# Reading an Interface: A Small Helical Binder Against TraW

The target is the type-F conjugative transfer system protein TraW from Comamonadaceae, possibly one domain of it. TraW belongs to the machinery with which bacteria pass DNA from cell to cell.

Target sequence: MLAASVTVHAEDLGVYGSTYEIKERDAIDSFKEAAAKKLANGGKEQMIEGAKDRYLDSLANVKTPDGIHAAKANQIRHVDLSETVKETIKDTNGFVIVAAGTKINPLALGGLSKKLFFIDAKEDWQIDLVRRRSKPEDKIILLGGSIFVAGEKLNRKVYLDVPGLHKRMDIRVLPSIASQDGALLKVEEVKQ

Starting binder, 90 residues: SSLDNFESAINIFIIIFITQDDKFDNLYVKLQEAFFIFKDIVEEDDEDEKEELKEFYEELVEEMAEELAKKYPDFPPEFVKAFLKVLKEN

Computed backbone of the complex, before any changes:
């Protein structure tokens, strides 16, 4: 199971100076009581558990994006991941953080030393492809099926395509194997 | 839609986080969680529940900021500022 790093935090129940007016201290104590009641009734925990349940359901039921289909041929493509910043990004004081027109290539910032396998886990032969061609350090990105089933079948961590990694890497068919080739992303499309 | 804007605004960081060996794996997962919570915020009609989801979202953003600062102090600070601005203002 991929761990969701959802943490339930208690409300800050108090930080205090040494001397309060009686009325001010009573108000602080009332706030602590209200916070304790909310936590005891599970209001915040119930909200967080609901969000966790919806997230877990999305992990178990990954829907393949429209337009993605099985490869019809073995093919190798190259994709330029560079982006040009469209709008200048400024801090709250108006100073420029990143200027419009700046070209950024994510592969130049840190590189990609491993392969990324984009698969539909509902197709056993794609699971088999991962077994045959991947190394332990390679990453598996799911575009269909259950992460839990894929993770168990492969005995490995599996990632989601969220939000839209496949679009940026120009993944058009499954399975696809992405790796770095110089400054470009090499995408190998594999037919059954 | 605001989900499409969120996705577009953080696209380059998604690629950075998934392409590095172990270095950014936790950040990629936290960004997945942030995306799903942001979707819940957009879709929530009850203002009290929406505010609680926003508080949780802000905790995730702060956790990502702390991880970036602690583990990757040499990461270009302008990209860190841009990343946090996108997450906090969307």
């Amino acid at each position: 199971m991929l761990a969701a790093s959802v943490t339930v935090h208690a409300e800050d129940l108090g930080v205090y100076g040494s001397t309060y007016e009686i009325k001010e201290r009573d108000a602080i104590d009332s706030f602590k009581e209200a916070a304790a009641k909310k936590l005891a009734n599970g209001g915040k925990e119930q909200m967080i558990e609901g969000a966790k349940d919806r997230y877990l359901d999305s992990l178990a039921n990954v829907k393949t994006p429209d337009g993605i289909h099985a490869a019809k041929a073995n093919q190798i493509r190259h994709v330029d991941l560079s982006e040009t910043v469209k709008e200048t990004i400024k801090d709250t004081n108006g100073f420029v953080i990143v200027a419009a027109g700046t070209k950024i290539n994510p592969l130049a910032l840190g590189g990609l030393s491993k392969k990324l396998f984009f698969i539909d886990a509902k197709e056993d032969w794609q699971i088999d492809l991962v077994r045959r061609r991947s190394k332990p350090e390679d990453k598996i990105i799911l575009l269909g099926g259950s992460i839990f089933v894929a993770g168990e079948k492969l005995n490995r961590k599996v990632y989601l395509d969220v939000p839209g990694l496949h679009k940026r890497m120009d993944i058009r068919v499954l399975p696809s194997i992405a790796s770095q080739d110089g400054a470009l992303l090499k995408v190998e499309e594999v037919k059954q | 839609s605001s989900l499409d804007n969120f996705e577009s605004a953080i696209n380059i960081f998604i690629i950075i986080f998934i392409t590095q060996d172990d270095k950014f794996d936790n950040l990629y997962v936290k960004l997945q969680e942030a995306f799903f919570i942001f979707k819940d915020i957009v879709e929530e009609d009850d203002e009290d529940e929406k505010e609680e989801l926003k508080e949780f979202y802000e905790e995730l953003v702060e956790e990502m900021a702390e991880e970036l600062a602690k583990k990757y102090p040499d990461f270009p600070p302008e990209f860190v500022k841009a990343f946090l601005k996108v997450l906090k203002e969307n």

Every structure here is a computed model, and every change in binding is a prediction from such models, not a measurement.

The site is mostly greasy, with positive charge around it. On the target, Leu81, Ile104, Pro106, Leu109 and Leu165 offer nonpolar surface beside Arg168. Tyr55, Leu160, Val162 and Pro163 form a second patch, and Lys139 and Tyr159 a more polar corner. The starting binder has four helices. Helix 1 lies along the first patch, helix 2 covers the second, and helices 3 and 4 touch the edges, near the target's Met47 and Ile97. In what follows, "the reference" is the best design so far, and each mutant is compared with it.

1. What happens when helix 2 of the binder takes the mutation glutamate 33 to proline? Predicted affinity falls, and the reference stays as it is. Glu33 rests against the target's Tyr55, whereas the model of the mutant gives no reliable placement for Pro33. The likely reason is that proline fits poorly inside a helix.

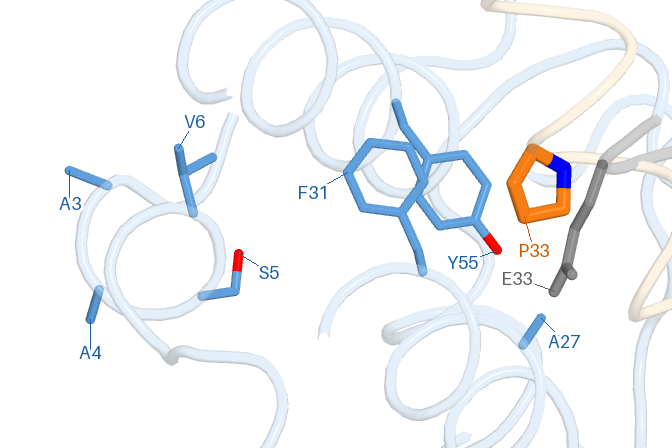
Close-up of glutamate 33 to proline, old side chain gray, new one orange, and target residues, including Tyr55 and Phe31, blue. Only one of the repeated predictions is pictured each time, with dashes for its possible hydrogen bonds; some don't hold up in repeat predictions, and the text doesn't count them.

2. Does helix 1 gain or lose from asparagine 11 to serine? Predicted affinity rises, and this mutant becomes the reference. Asn11 hydrogen-bonds to the target's Glu83 and lies against its Arg168; Ser11 keeps only the arginine contact. The contacts therefore don't explain the gain, since the visible change is a lost hydrogen bond.

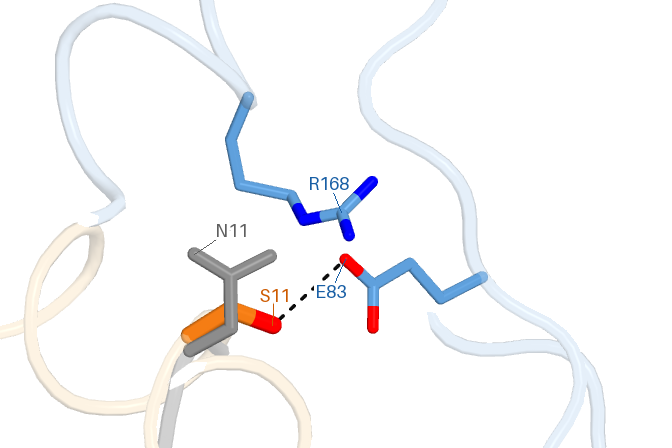
Close-up of asparagine 11 to serine with target residues Glu83 and Arg168.

3. Can a larger side chain serve at position 15 of helix 1, through isoleucine 15 to phenylalanine? Predicted affinity is lower, so the reference is kept. Ile15 sits against the target's Pro106 and Arg168. Phe15 holds Pro106 and reaches Leu81, Leu107 and Met169, but gives up Arg168. Elsewhere, Asp22 gains a salt bridge with the target's Lys139, while the backbone of Ile18 loses its hydrogen bond to that lysine. Perhaps the ring is simply too bulky here.

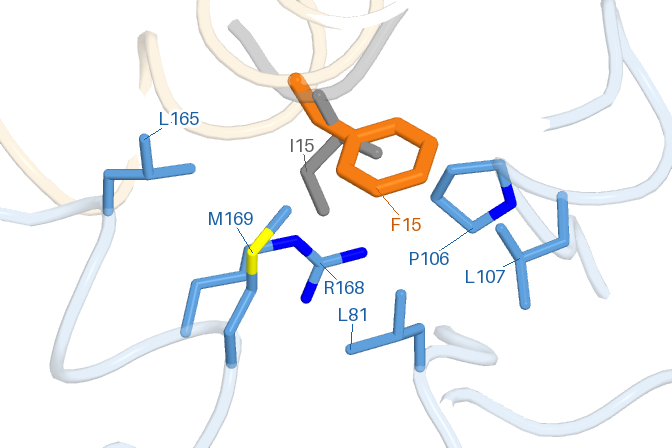
Close-up of isoleucine 15 to phenylalanine with target residues including Leu81, Pro106, Leu107, Arg168 and Met169.

4. How does helix 2 respond to isoleucine 37 to glutamate? Predicted affinity falls steeply, and the reference stands. Ile37 makes only slight contact with the target's Ala51, and the mutant's model places Glu37 nowhere with confidence. So little contact is lost that the damage may lie within the binder itself, where a charge could be replacing a needed nonpolar side chain.

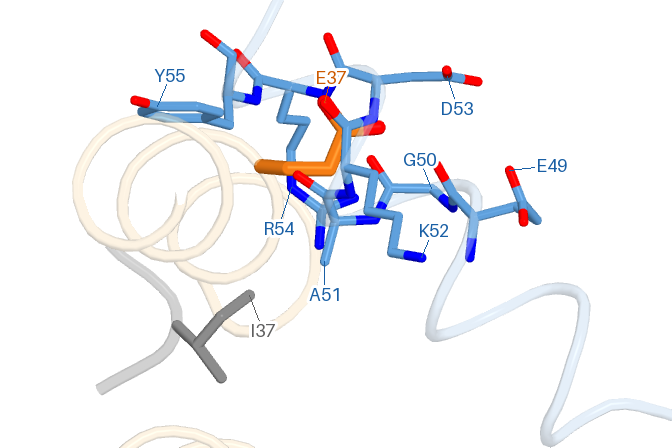
Close-up of isoleucine 37 to glutamate, the variant laid onto the earlier design's pose, with target residues including Ala51, Arg54 and Tyr55.

5. What if helix 1 gives up a whole side chain, through isoleucine 14 to glycine? Predicted affinity is higher, and the mutant is the new reference. Ile14 lies against the target's Val162 and Leu165, which Gly14 only grazes. Around it, Glu7 now meets the target's Gly164, Ile10 meets Val162, and the backbone of Ser8 hydrogen-bonds to Arg168. In exchange, Ile18 loses its contact with Leu165 and its backbone hydrogen bond to Lys139, and Glu55 loses a salt bridge with Lys44. Removing bulk may let the neighbors settle closer.

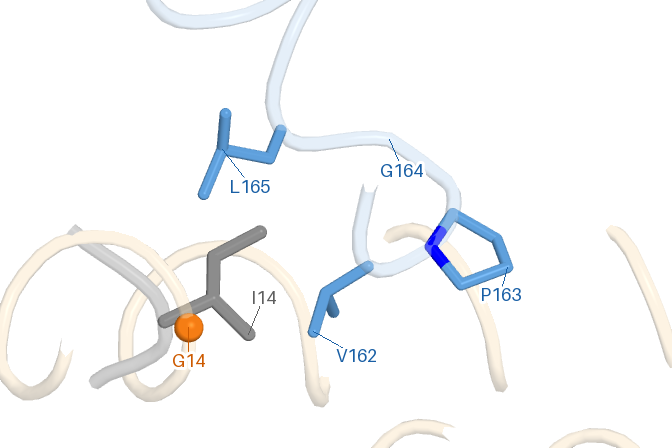
Close-up of isoleucine 14 to glycine with target residues Val162, Pro163, Gly164 and Leu165.

6. What do three mutations do together: asparagine 26 to aspartate in helix 2, phenylalanine 56 to tyrosine in helix 3 and lysine 85 to alanine in helix 4? Predicted affinity falls, and none of them is carried forward. Residue 26 has no lasting contact with the target in either form. Phe56 nestles among the target's Phe31, Ala34, Ala35 and Lys38, while Tyr56 lies against Ile48 and Lys52 instead. Lys85 rests on the target's Ile89 and Lys90 and its side chain hydrogen-bonds to the backbone of Lys90; Ala85 keeps only faint contact. Ser8 gains a hydrogen bond to Arg168. The short alanine may cost something, but the mutations are not separated, so none can be blamed.

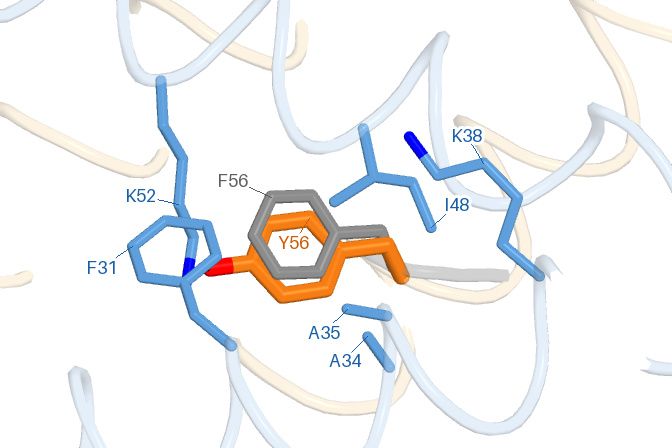
Close-up of phenylalanine 56 to tyrosine with target residues including Phe31, Ala34, Ala35, Ile48 and Lys52.

7. Does isoleucine 15 to phenylalanine fare differently now that glycine is at position 14? Predicted affinity is again lower, and the reference remains. Ile15 touches the target's Leu81, Pro106, Leu165, Arg168 and Met169; Phe15 trades Arg168 for Leu107. The binder also shifts: Ile18 gains Tyr159 and Glu55 regains its salt bridge with Lys44, but Ile16 loses Pro106, Thr19 loses Leu107 and Gln20 loses Leu109. Size again seems the likeliest problem.

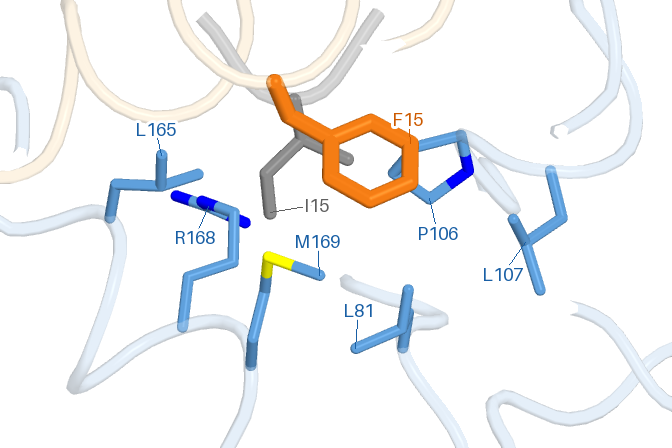
Close-up of isoleucine 15 to phenylalanine in the later reference, with target residues including Pro106, Leu107, Leu165 and Arg168.

8. Near the start of helix 1, what follows from glutamate 7 to histidine? Predicted affinity drops, and the reference is unchanged. Glu7 touches the target's Pro163 and Gly164, hydrogen-bonds through its side chain to the backbone of Gly164, and forms a salt bridge with Lys167. His7 keeps only Pro163. Ile18 regains its backbone hydrogen bond to Lys139, while Ile15 loses Leu81 and Leu31 loses Val162. Losing the negative charge opposite a lysine plausibly accounts for the fall.

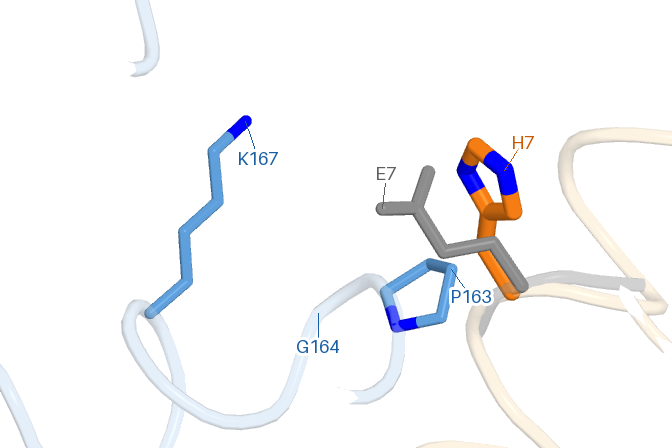
Close-up of glutamate 7 to histidine with target residues Pro163, Gly164 and Lys167.

9. Is position 16, also in helix 1, open to isoleucine 16 to phenylalanine? Predicted affinity stays about level, so the reference is retained. Ile16 lies against the target's Pro106 and Leu109, Phe16 against Leu109 alone. The pose moves: Ser8 gains a hydrogen bond to Arg168, while Gln20 loses Leu109, Phe56 loses Ala35 and Phe79 loses Ile104. Both side chains are nonpolar, which may be enough for this surface.

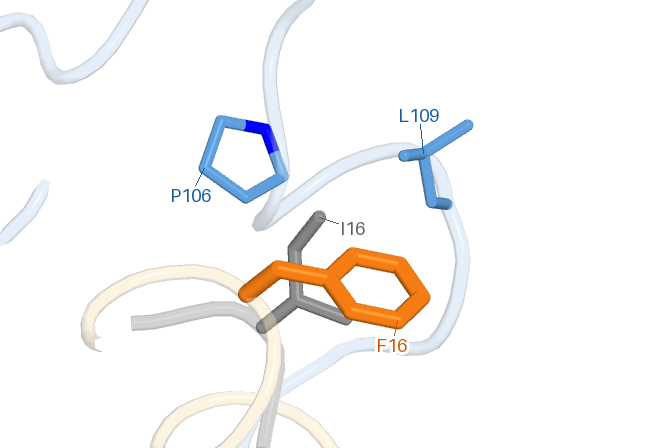
Close-up of isoleucine 16 to phenylalanine with target residues Pro106 and Leu109.

10. What does helix 2 make of aspartate 40 to leucine? Predicted affinity hardly moves, and the reference stays. Asp40 forms a salt bridge with the target's Arg54; Leu40 instead lies against Arg54 and Ala51. Nonpolar contact apparently makes up for the lost charge pair.

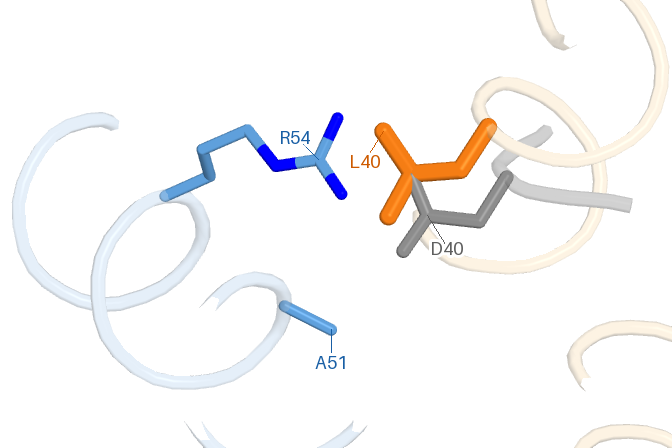
Close-up of aspartate 40 to leucine with target residues Ala51 and Arg54.

11. What comes of combining threonine 19 to serine in helix 1, glutamine 32 to histidine in helix 2 and glutamate 78 to isoleucine in helix 4? Predicted affinity rises, and all three mutations enter the new reference. Ser19 keeps the target's Leu112 but loses Leu107. Gln32 touches only Leu160, whereas His32 also meets Tyr55 and Val162 and hydrogen-bonds to Tyr55. Glu78 merely skims Ile97 and Val98, while Ile78 sits firmly on Ile97. The pose shifts too: Ser8 gains a hydrogen bond to Arg168, and Ile18 gains Tyr159 and a backbone hydrogen bond to Lys139. Ser11 loses Arg168, and Gln20 loses Leu109 and its hydrogen bond to the backbone of Gly110. Nonpolar Ile78 suits Ile97 better than a charge would, but the gain belongs to the set.

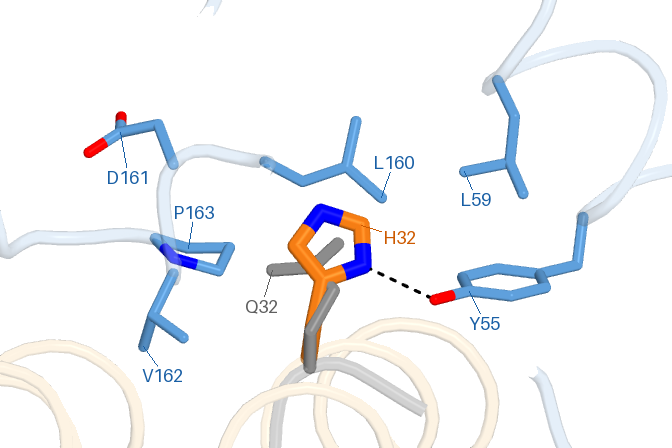
Close-up of glutamine 32 to histidine with target residues including Tyr55, Leu160, Val162 and Pro163.

12. Can an aromatic ring replace the charge at position 33 of helix 2, with glutamate 33 to tyrosine? Predicted affinity is essentially unchanged, and the reference is kept. Both side chains rest on the target's Tyr55. Phe36 exchanges Pro163 for Arg54, Ile10 loses Val162 and Phe56 loses Lys52. The shared Tyr55 contact may explain the even result.

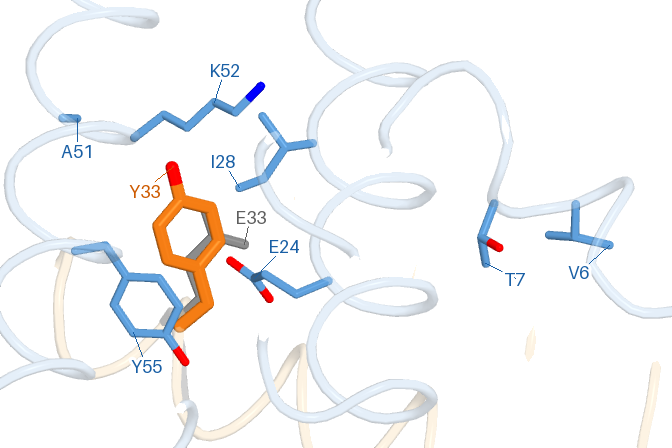
Close-up of glutamate 33 to tyrosine with target residues including Tyr55, Ala51 and Lys52.

13. If the charge stays but the side chain shortens, as in glutamate 7 to aspartate, what follows? Predicted affinity is lower, and the reference holds. Glu7 has its contacts with the target's Pro163 and Gly164, the hydrogen bond to the backbone of Gly164 and the salt bridge with Lys167; Asp7 keeps nothing lasting. Ser8 swaps its backbone hydrogen bond to Arg168 for a side-chain one to Glu83. Ser11 gains Arg168 and Phe79 gains Ile104, while Ile10 loses Val162 and Glu55 loses Lys44. Aspartate is probably too short to reach.

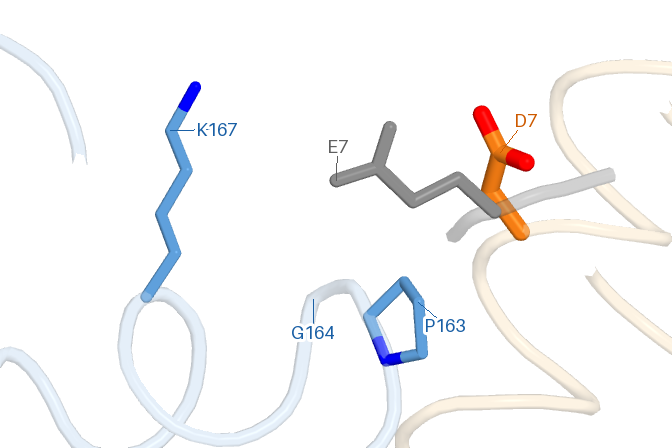
Close-up of glutamate 7 to aspartate with target residues Pro163, Gly164 and Lys167.

14. Does the newer reference treat isoleucine 16 to phenylalanine any differently? Predicted affinity is once more about the same, and the mutation is not carried forward. As before, Ile16 touches the target's Pro106 and Leu109, and Phe16 only Leu109. One nonpolar side chain seems to serve as well as the other.

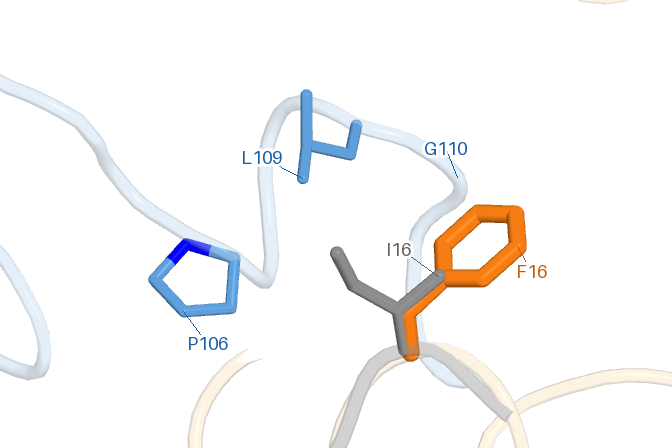
Close-up of isoleucine 16 to phenylalanine in the later reference, with target residues Pro106, Leu109 and Gly110.

15. In helix 4, does the kind of positive charge matter, as tested by lysine 81 to arginine? Predicted affinity holds steady, and the reference stays. Either side chain lies against the target's Ile97, and Glu44 gains contact with Met47. The swap preserves both charge and contact, so an even result is unsurprising.

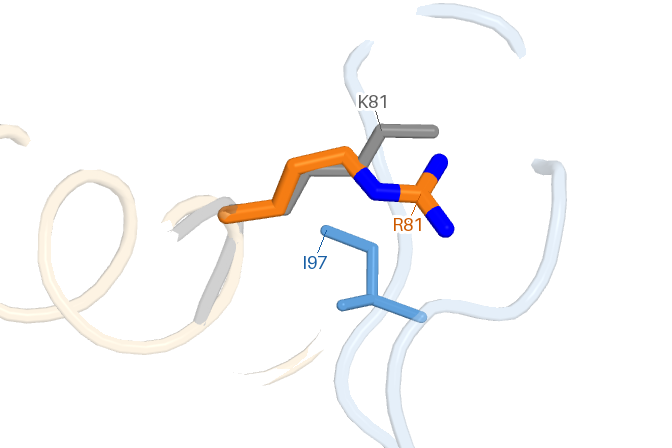
Close-up of lysine 81 to arginine with target residue Ile97.

16. What does one more carbon do in helix 2, with aspartate 40 to glutamate? Predicted affinity is flat, and the reference is kept. Both residues form a salt bridge with the target's Arg54, and Glu40 also lies against it. Asp21 gains a backbone hydrogen bond to Lys139 and Phe36 trades Pro163 for Arg54, while Asp22 loses its salt bridge with Lys157. Keeping the charge pair probably keeps the balance.

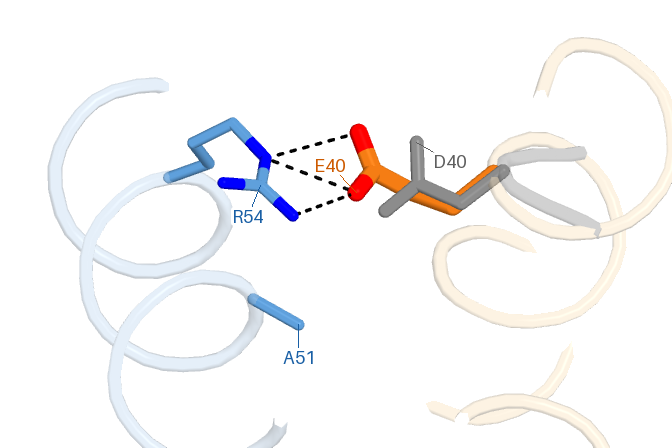
Close-up of aspartate 40 to glutamate with target residues Ala51 and Arg54.

17. Will helix 1 accept a larger, partly polar ring through isoleucine 12 to tyrosine? Predicted affinity barely changes, and the reference remains. Ile12 touches the target's Ile104 and Arg168; Tyr12 touches both and adds Asn105 and Pro106. Pro76 also gains Leu109. The contacts don't show why these additions bring no benefit.

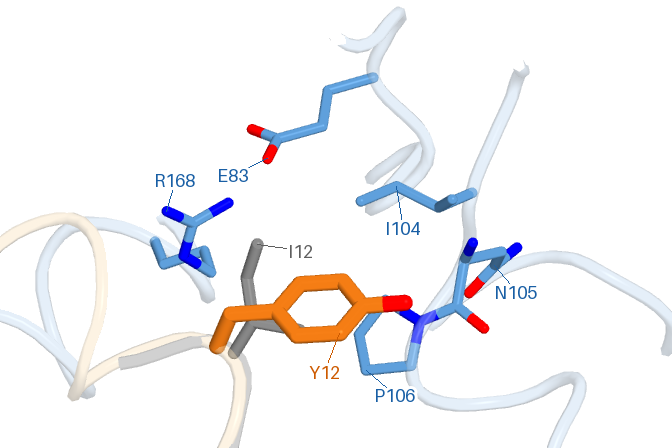
Close-up of isoleucine 12 to tyrosine with target residues including Ile104, Asn105, Pro106 and Arg168.

The overall best is therefore the mutant from paragraph 11. It carries Ser11, Gly14, Ser19, His32 and Ile78, and its predicted affinity is far higher than the starting design's.

Final binder: SSLDNFESAISIFGIIFISQDDKFDNLYVKLHEAFFIFKDIVEEDDEDEKEELKEFYEELVEEMAEELAKKYPDFPPIFVKAFLKVLKEN

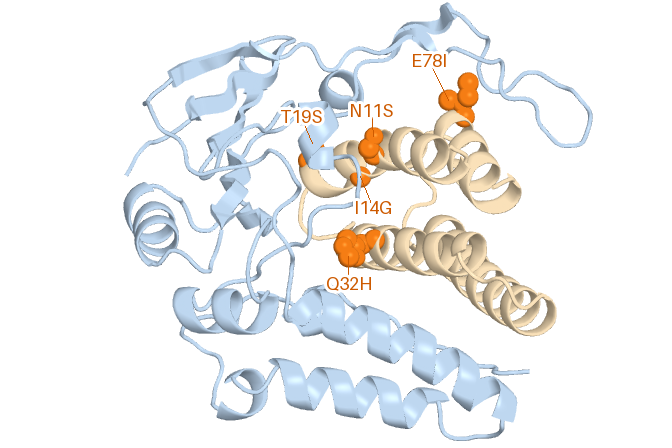
The whole final complex, target pale blue and binder pale orange, with the side chains that differ from the start as orange spheres.

What does this target want from a binder? The predictions favor a glutamate at position 7, long enough and negative enough to meet the target's Lys167 and Gly164; histidine and aspartate both fall short. Position 15 favors isoleucine over phenylalanine in both references tried. Positions 12 and 16 are more forgiving: tyrosine does as well at the first, phenylalanine at the second. Serine at 11 and glycine at 14 each help on their own, so small side chains suit those two places on helix 1.

On helix 2, position 33 accepts glutamate or tyrosine against Tyr55, but proline is best avoided, as is a charge at 37. Position 40 tolerates aspartate, glutamate or leucine beside Arg54. Histidine at 32 and isoleucine at 78 make sensible contacts, though they were tested only together, along with serine at 19. Likewise, keeping Phe56 and Lys85 is prudent rather than proven. At 81, lysine and arginine are interchangeable. Asp25 and Tyr28, which meet Lys139 and Tyr159 in the final model, were never varied, so their importance remains an open question.